# Designing a minibinder against endoribonuclease YbeY

The target was endoribonuclease YbeY from Clostridia.

Target sequence: MIEIDNRQNKIDFTEEMKKLISKAVEGTIKYENFNKPYELSIIITDNNEIKEINKQFRGIDKETDVLSFPMLDFDDGYYEDGEIEVDIEDINPESGAVVLGDMIISLEKAKEQSVEYGHSFERELAFLVVHSMLHLLGYDHEEENDRIIMRQKEEEILNNIGLAR

Starting binder sequence: SDEDELEAAIEKRLAGFRPLLLRMAEYRLERRRARGDTSASDAVVMARSIAYIDKMLAIIRRDMEANGLDLSPFK

Computed backbone of the complex, before any changes:
Amino acid sequence: MIEIDNRQNKIDFTEEMKKLISKAVEGTIKYENFNKPYELSIIITDNNEIKEINKQFRGIDKETDVLSFPMLDFDDGYYEDGEIEVDIEDINPESGAVVLGDMIISLEKAKEQSVEYGHSFERELAFLVVHSMLHLLGYDHEEENDRIIMRQKEEEILNNIGLAR
Amino acid sequence: SDEDELEAAIEKRLAGFRPLLLRMAEYRLERRRARGDTSASDAVVMARSIAYIDKMLAIIRRDMEANGLDLSPFK
């Protein structure tokens, strides 16, 4: 179950954008072969609010495009064959769903980046969702090889959902 | 000591972030009510949410202890 909470009014947040976000989440889940019920929450915010969050969280007084808060603990980070081990404590006992975590996205920054990079706004928003979903599923980009793998997955997922370059 | 100063900085950072996580938990509870999920009391659901918050803060603390106060992996 995907909870989307829009907390900004700078850009009209449409039902089409909600469907796009859900499609990006589901496309990542399918690509990674995550075959369990899941839940997550998504906060849609603006540059001012995410700047305050980034200052409180990372100590950096500057806006960002997305922040990801994984609930699954991947000590080794070896999610290579589409299987993931989930502890009972990671499961919501009412729904039986795995709690993946939270993401916070600045819709304003997504718009700015779409212009800067020369893509559609829809592609940029979906990219940020896919990027954050991969973090919630245990991927990171601290090392060069990890970064290459993440970018390949992001492009393939976007292509699969009809948002290739 | 330097270790005490790092620990205090970590605690300050976590304390600043906890209110945001609590607001997110409250939003989840509100949306749960709106869709008619009634099997557990609000108190039980909130207690579970607090446990999830504490686990997330523990993950963040471990990262800061290992990698410093710049939480780049969460971007």

All structures and outcomes here were predicted by a structural model and, though plausible, have not been checked by experiment.

## 1. Mutant L69I, S72P

L69 and S72, in the binder's C-terminal tail, grazed target R58, and S72 also brushed target H141. Predicted binding was reduced, and the starting design remained the parent sequence. The mutant could not be placed reliably on the target. Proline and branched isoleucine may have restricted the tail's shape, but their effects were not separated.

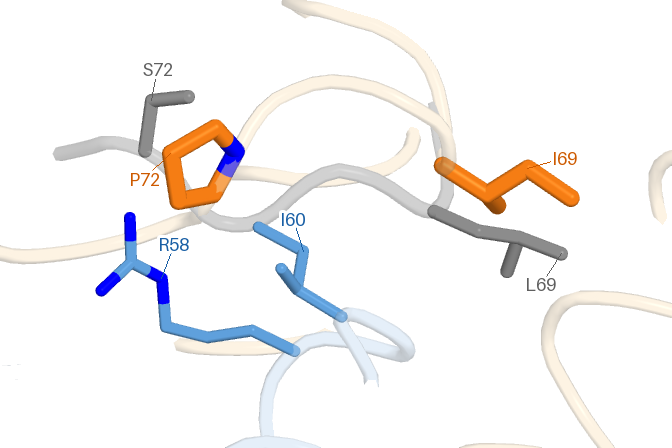
L69I and S72P near target R58 and I60, with old side chains gray, new ones orange and target residues blue. Here and below, any dashes link polar atoms that lie close in one sampled model; the text follows the consensus of the predictions, so the two can differ.

## 2. Mutant Y27K, R31A

In the binder's first helix, Y27 lay against target D5 and R7, while R31 touched target E3 and formed a salt bridge with D5. Predicted binding was essentially unchanged, and the parent sequence was kept. Both new residues made only glancing contact, suggesting that neither original side chain was essential.

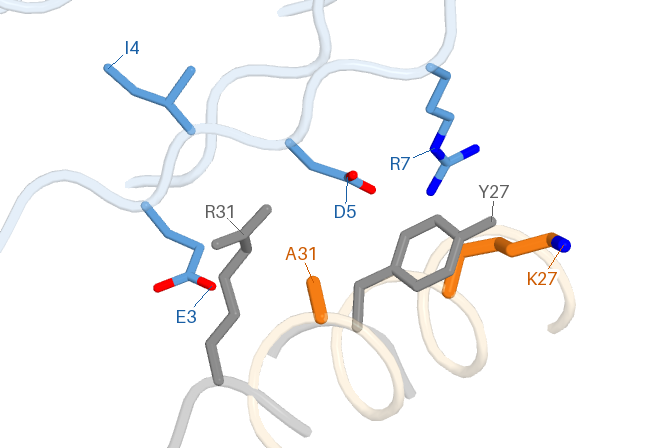
Y27K and R31A beside target E3, D5 and R7.

## 3. Mutant F74G

The ring of tail residue F74 rested on target F57 and P70, and its backbone hydrogen-bonded to that of target S68. Glycine was predicted to diminish binding. No reliable bound arrangement emerged, probably because the substitution removed a hydrophobic anchor and loosened the tail.

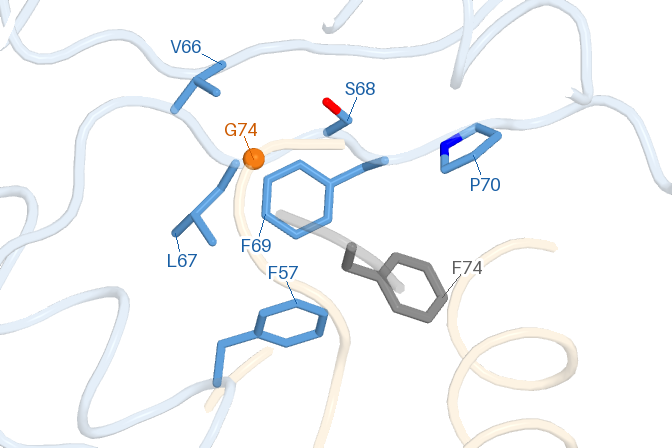
F74G, overlaid on the parent sequence's pose, with target F57, S68, F69 and P70.

## 4. Mutant A40E, P73Q

A40, in the loop between the binder's helices, touched target E94 and hydrogen-bonded to it through the backbone. Tail residue P73 lay against target E142. The predicted effect was positive, and this mutant became the parent sequence.

Q73 contacted target D140 and E142 and made a backbone hydrogen bond to target H135. The backbones of binder D70 and L71 also gained bonds to target R58. Since E40 put a negative charge beside target E94, a better-seated tail seemed the likelier source of the gain, although neither substitution was tested alone.

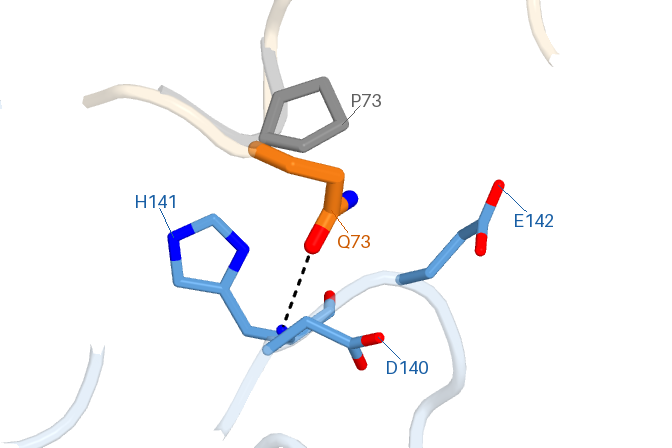
P73Q alongside target D140, H141 and E142.

## 5. Mutant L20P, R31S, I60E

Binder L20 rested on target I53, R31 paired with target D5, and I60, in the binder's second helix, touched target F57. Together these substitutions were predicted to diminish binding sharply, and the model found no dependable placement. Proline disrupts helices and glutamate is costly to bury against an aromatic ring, so either could have contributed.

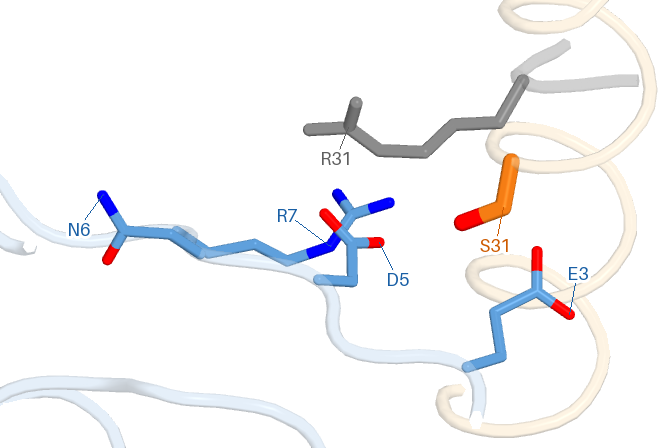
R31S near target E3, D5 and R7.

## 6. Mutant R13H

From the binder's first helix, R13 hydrogen-bonded to the backbone of target F57 and R58. With histidine, predicted binding was greatly reduced. H13 only skimmed target F57, R58 and G59, and binder D70 lost its bond to R58. Histidine probably lacked the reach to donate hydrogen bonds to those backbone carbonyls.

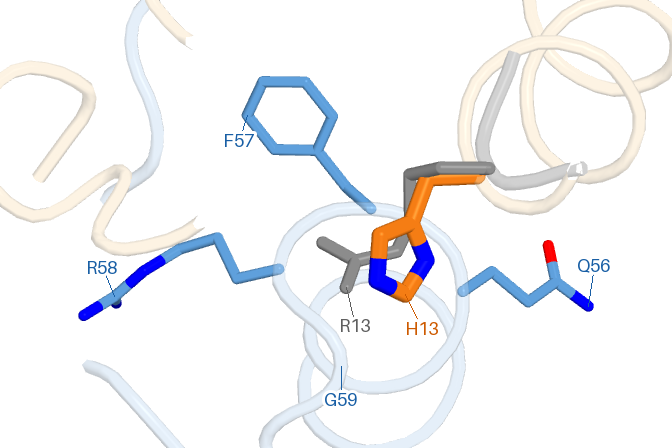
R13H facing target F57, R58 and G59.

## 7. Mutant Y27R, R31L, S72D

In the parent sequence, Y27 lay against target R7, R31 paired with target D5, and S72 brushed target R58 and H141. Predicted binding was improved, and all three substitutions were carried forward.

R27 took over the salt bridge to target D5, despite the nearby positive charge of target R7, while L31 settled against target E3 and D5. In the tail, D72 formed a salt bridge with target R58, although binder K75 lost its own with target D65. The new charge pairings plausibly helped, but no single substitution could be credited.

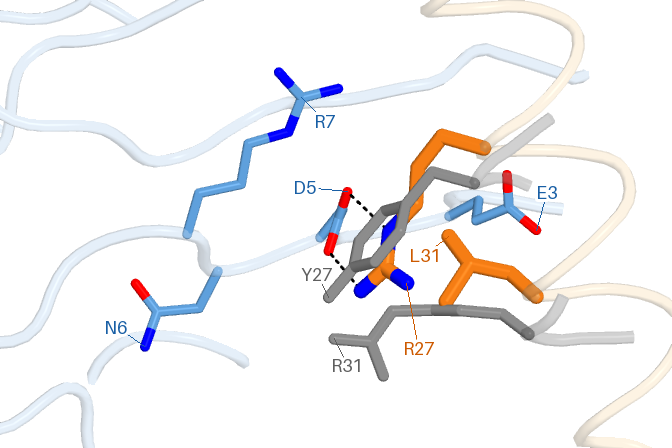
Y27R and R31L opposite target E3, D5 and R7.

## 8. Mutant D70N, F74L, K75R

In the tail, the backbone of D70 bonded to target R58, and F74 rested on target F57 and P70. K75 touched target R58 and bonded through its backbone to target H131 and H135. The predicted effect was strongly negative.

N70 made no lasting contact, and L74 kept target F57 and S68 but lost P70. R75 added a salt bridge to target D65 and a backbone bond to target H141. The losses, which included binder I59's contact with target M71, apparently outweighed these gains.

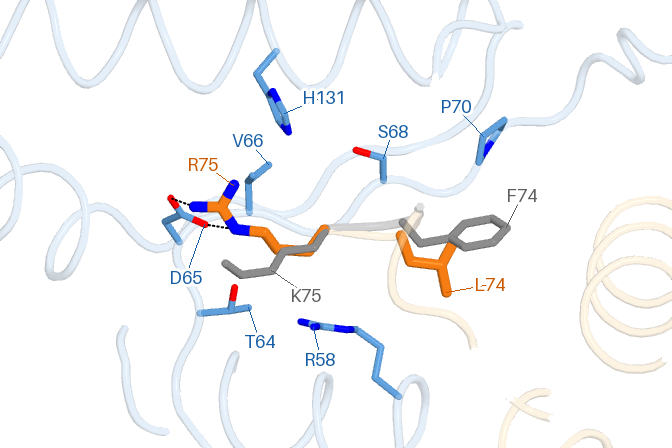
F74L and K75R among target R58, D65, S68, P70 and H131.

## 9. Mutant R13I

Binder R13 leaned on target R58 and still bonded to the backbone of F57 and R58. Isoleucine was predicted to diminish binding. I13 lay against target F57, and neighboring binder residues gained hydrophobic contacts, but its side chain could not form hydrogen bonds. As with histidine, losing arginine's hold on the target backbone was the likely cost, perhaps softened here by the extra packing.

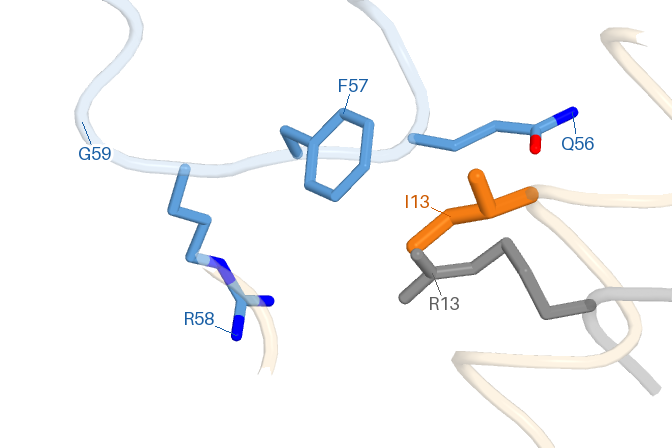
R13I beside target Q56, F57 and R58.

## 10. Mutant F17I

F17, in the binder's first helix, contacted target F57 and F69. The substitution was predicted to boost binding, and it entered the parent sequence.

I17 kept only the F57 contact, while binder L21 reached target F69. Binder L20 now touched target Q56, which also gained a hydrogen bond with the backbone of binder G16. R13 lost its bond to target F57 but retained the one to R58. The smaller side chain probably let the helix settle closer.

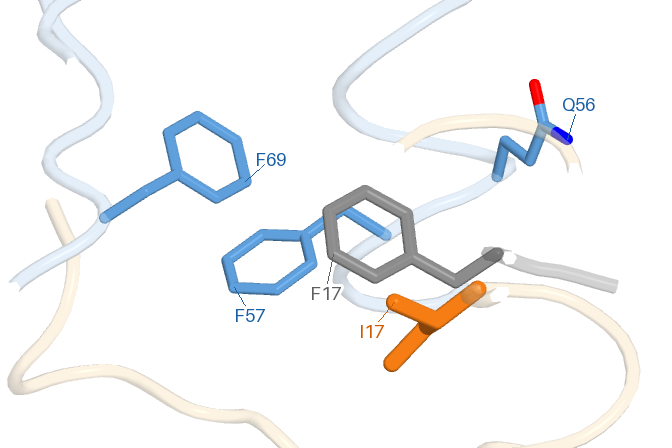
F17I with target Q56, F57 and F69.

## 11. Mutant M24V, E40Q

M24 extended from the binder's first helix to target I43, F69, D102 and I104, and E40 sat against target E94. Predicted binding was reduced. V24 reached only I43, while Q40 still touched E94 without the charge repulsion. Valine was probably too short for this largely hydrophobic patch, although its effect was not isolated.

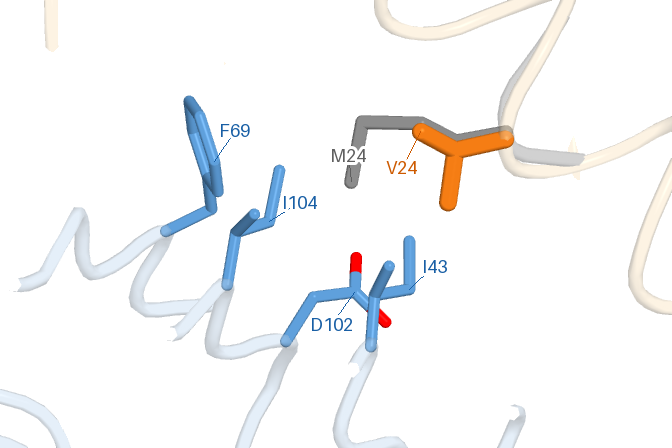
M24V facing target I43, F69, D102 and I104.

## 12. Mutant R32D, E40Y

Binder R32, in the first helix, formed a salt bridge with target E94, which binder E40 also touched. Predicted binding fell steeply, and the mutant had no trustworthy position on the target. Reversing the charge at position 32 may have turned attraction into repulsion, though the bulky tyrosine could also have interfered.

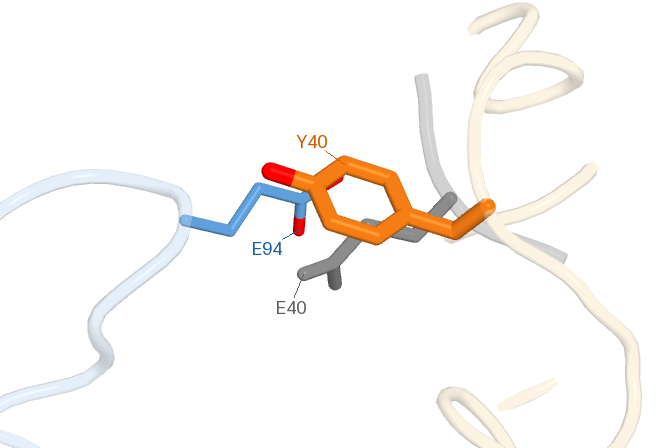
E40Y, overlaid on the parent sequence's pose, beside target E94.

## 13. Mutant R28M

R28, in the binder's first helix, formed a salt bridge with target D102. Methionine had a negative predicted effect. M28 touched target E3 and S41 instead, and binder K55 and K75 each lost a contact elsewhere. Nonpolar packing apparently could not replace the charge pair.

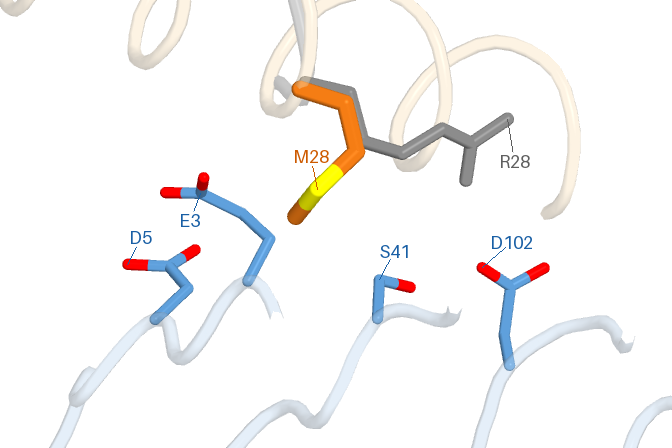
R28M among target E3, S41 and D102.

## 14. Mutant Y52Q, F74Y

Y52, in the binder's second helix, lay on target M71 and V99, and F74 on target F57 and P70. Predicted binding was about the same, so neither substitution was kept. Y74 preserved the contacts of phenylalanine, suggesting that either ring suited the site. Q52 retained only M71, a loss possibly offset by a new salt bridge between binder K55 and target D87.

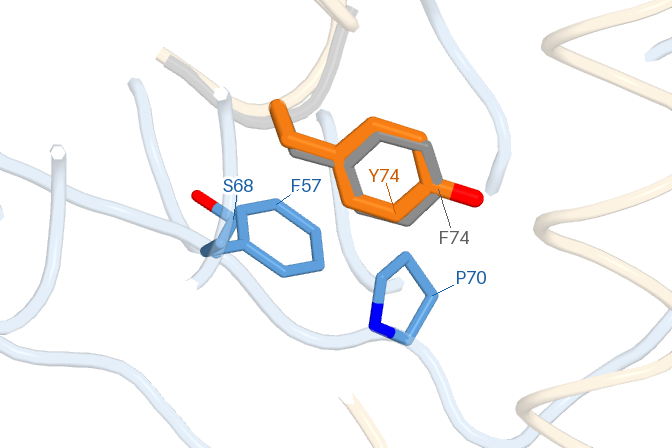
F74Y with target F57, S68 and P70.

## 15. Mutant R23L

R23, in the binder's first helix, hydrogen-bonded to target Q56. Leucine left predicted binding effectively unchanged and was not adopted. L23 had no persistent partner, so the bond seemed dispensable, perhaps because binder G16 and L20 also engaged Q56.

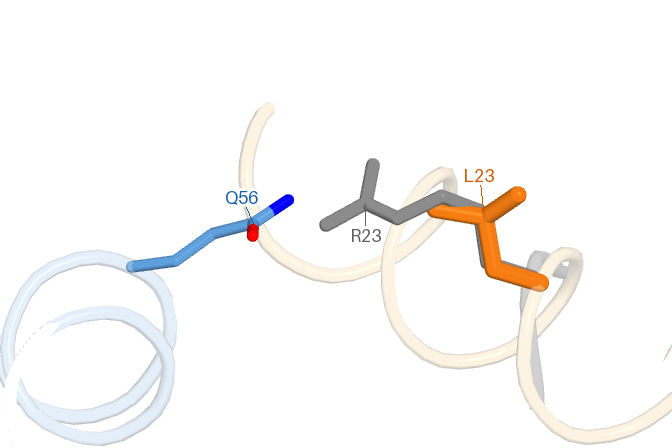
R23L near target Q56.

## 16. Mutant R35Y, N67Y

R35, late in the binder's first helix, formed a salt bridge with target E3, and N67, late in the second, touched target E142. The pair was predicted to diminish binding severely.

Y35 made no stable contact, whereas Y67 stayed against E142. Binder R32 lost its salt bridge to target E94, binder G16 and L20 lost target Q56, and binder D72 came near the similarly charged E142. These scattered changes suggested a shift of the whole binder, which either substitution might have caused.

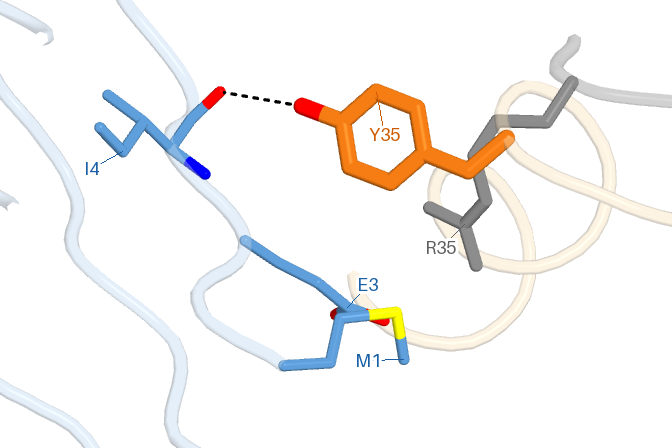
R35Y near target M1, E3 and I4.

## 17. Mutant R32L, E40L, R62Q

Binder R32 paired with target E94, E40 lay against that same glutamate, and R62, in the second helix, paired with target D73. Predicted binding was reduced. L40 still touched E94, but L32 had no steady partner and Q62 only grazed D73. Losing the salt bridges probably cost more than relieving the repulsion at position 40 returned.

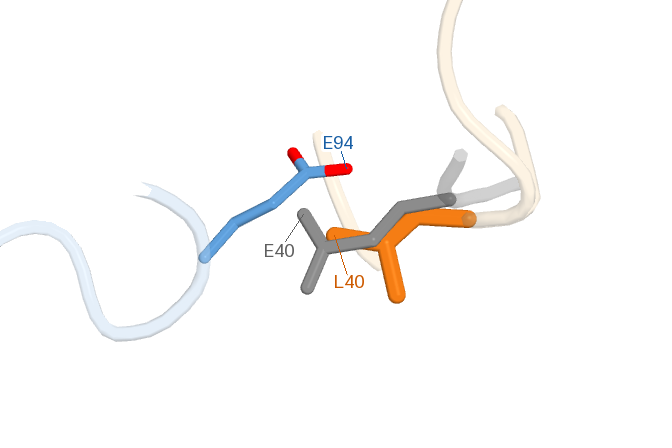
E40L beside target E94.

## What the predictions favor

The best design was mutant 10, carrying F17I, Y27R, R31L, A40E, S72D and P73Q. Its predicted binding was greatly improved over the start, and its interface was modelled with confidence.

Final binder sequence: SDEDELEAAIEKRLAGIRPLLLRMAERRLELRRARGDTSESDAVVMARSIAYIDKMLAIIRRDMEANGLDLDQFK

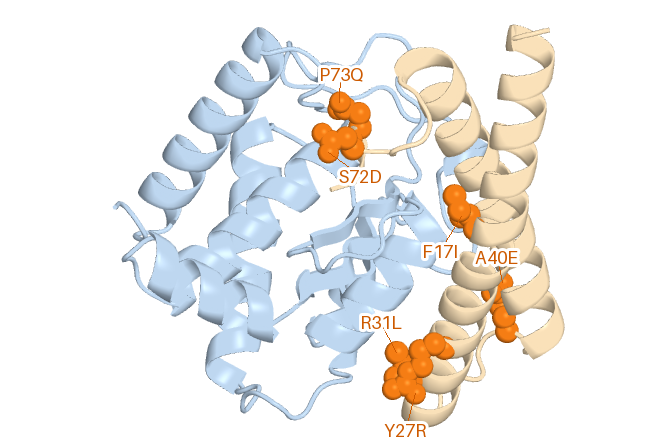
The final complex, with the target pale blue, the binder pale orange and side chains that differ from the start as orange spheres.

The predictions favor a hydrophobic center, with binder I17, L20, L21, M24, M56 and I60 covering the target surface around I43, I53, F57 and F69. Isoleucine is preferred to phenylalanine at 17, while 24 appears to suit a long side chain.

Around that center, they favor arginine at binder position 13 to reach the target backbone, and at 28 to pair with target D102. Arginines at 32, 35 and 62, facing target E94, E3 and D73, also appear useful, though they were changed only in combinations. Binder positions 23, 27, 31 and 52 look more tolerant.

In the binder's tail, the predictions favor an aromatic ring at 74, with D72 and Q73 each belonging to an improved combination. They argue against shortening R13, removing the ring at 74, and neutralizing or reversing the arginines at 28, 32, 35 and 62. Less certainly, they also disfavor proline in the first helix or at 72, and a charge within the hydrophobic center.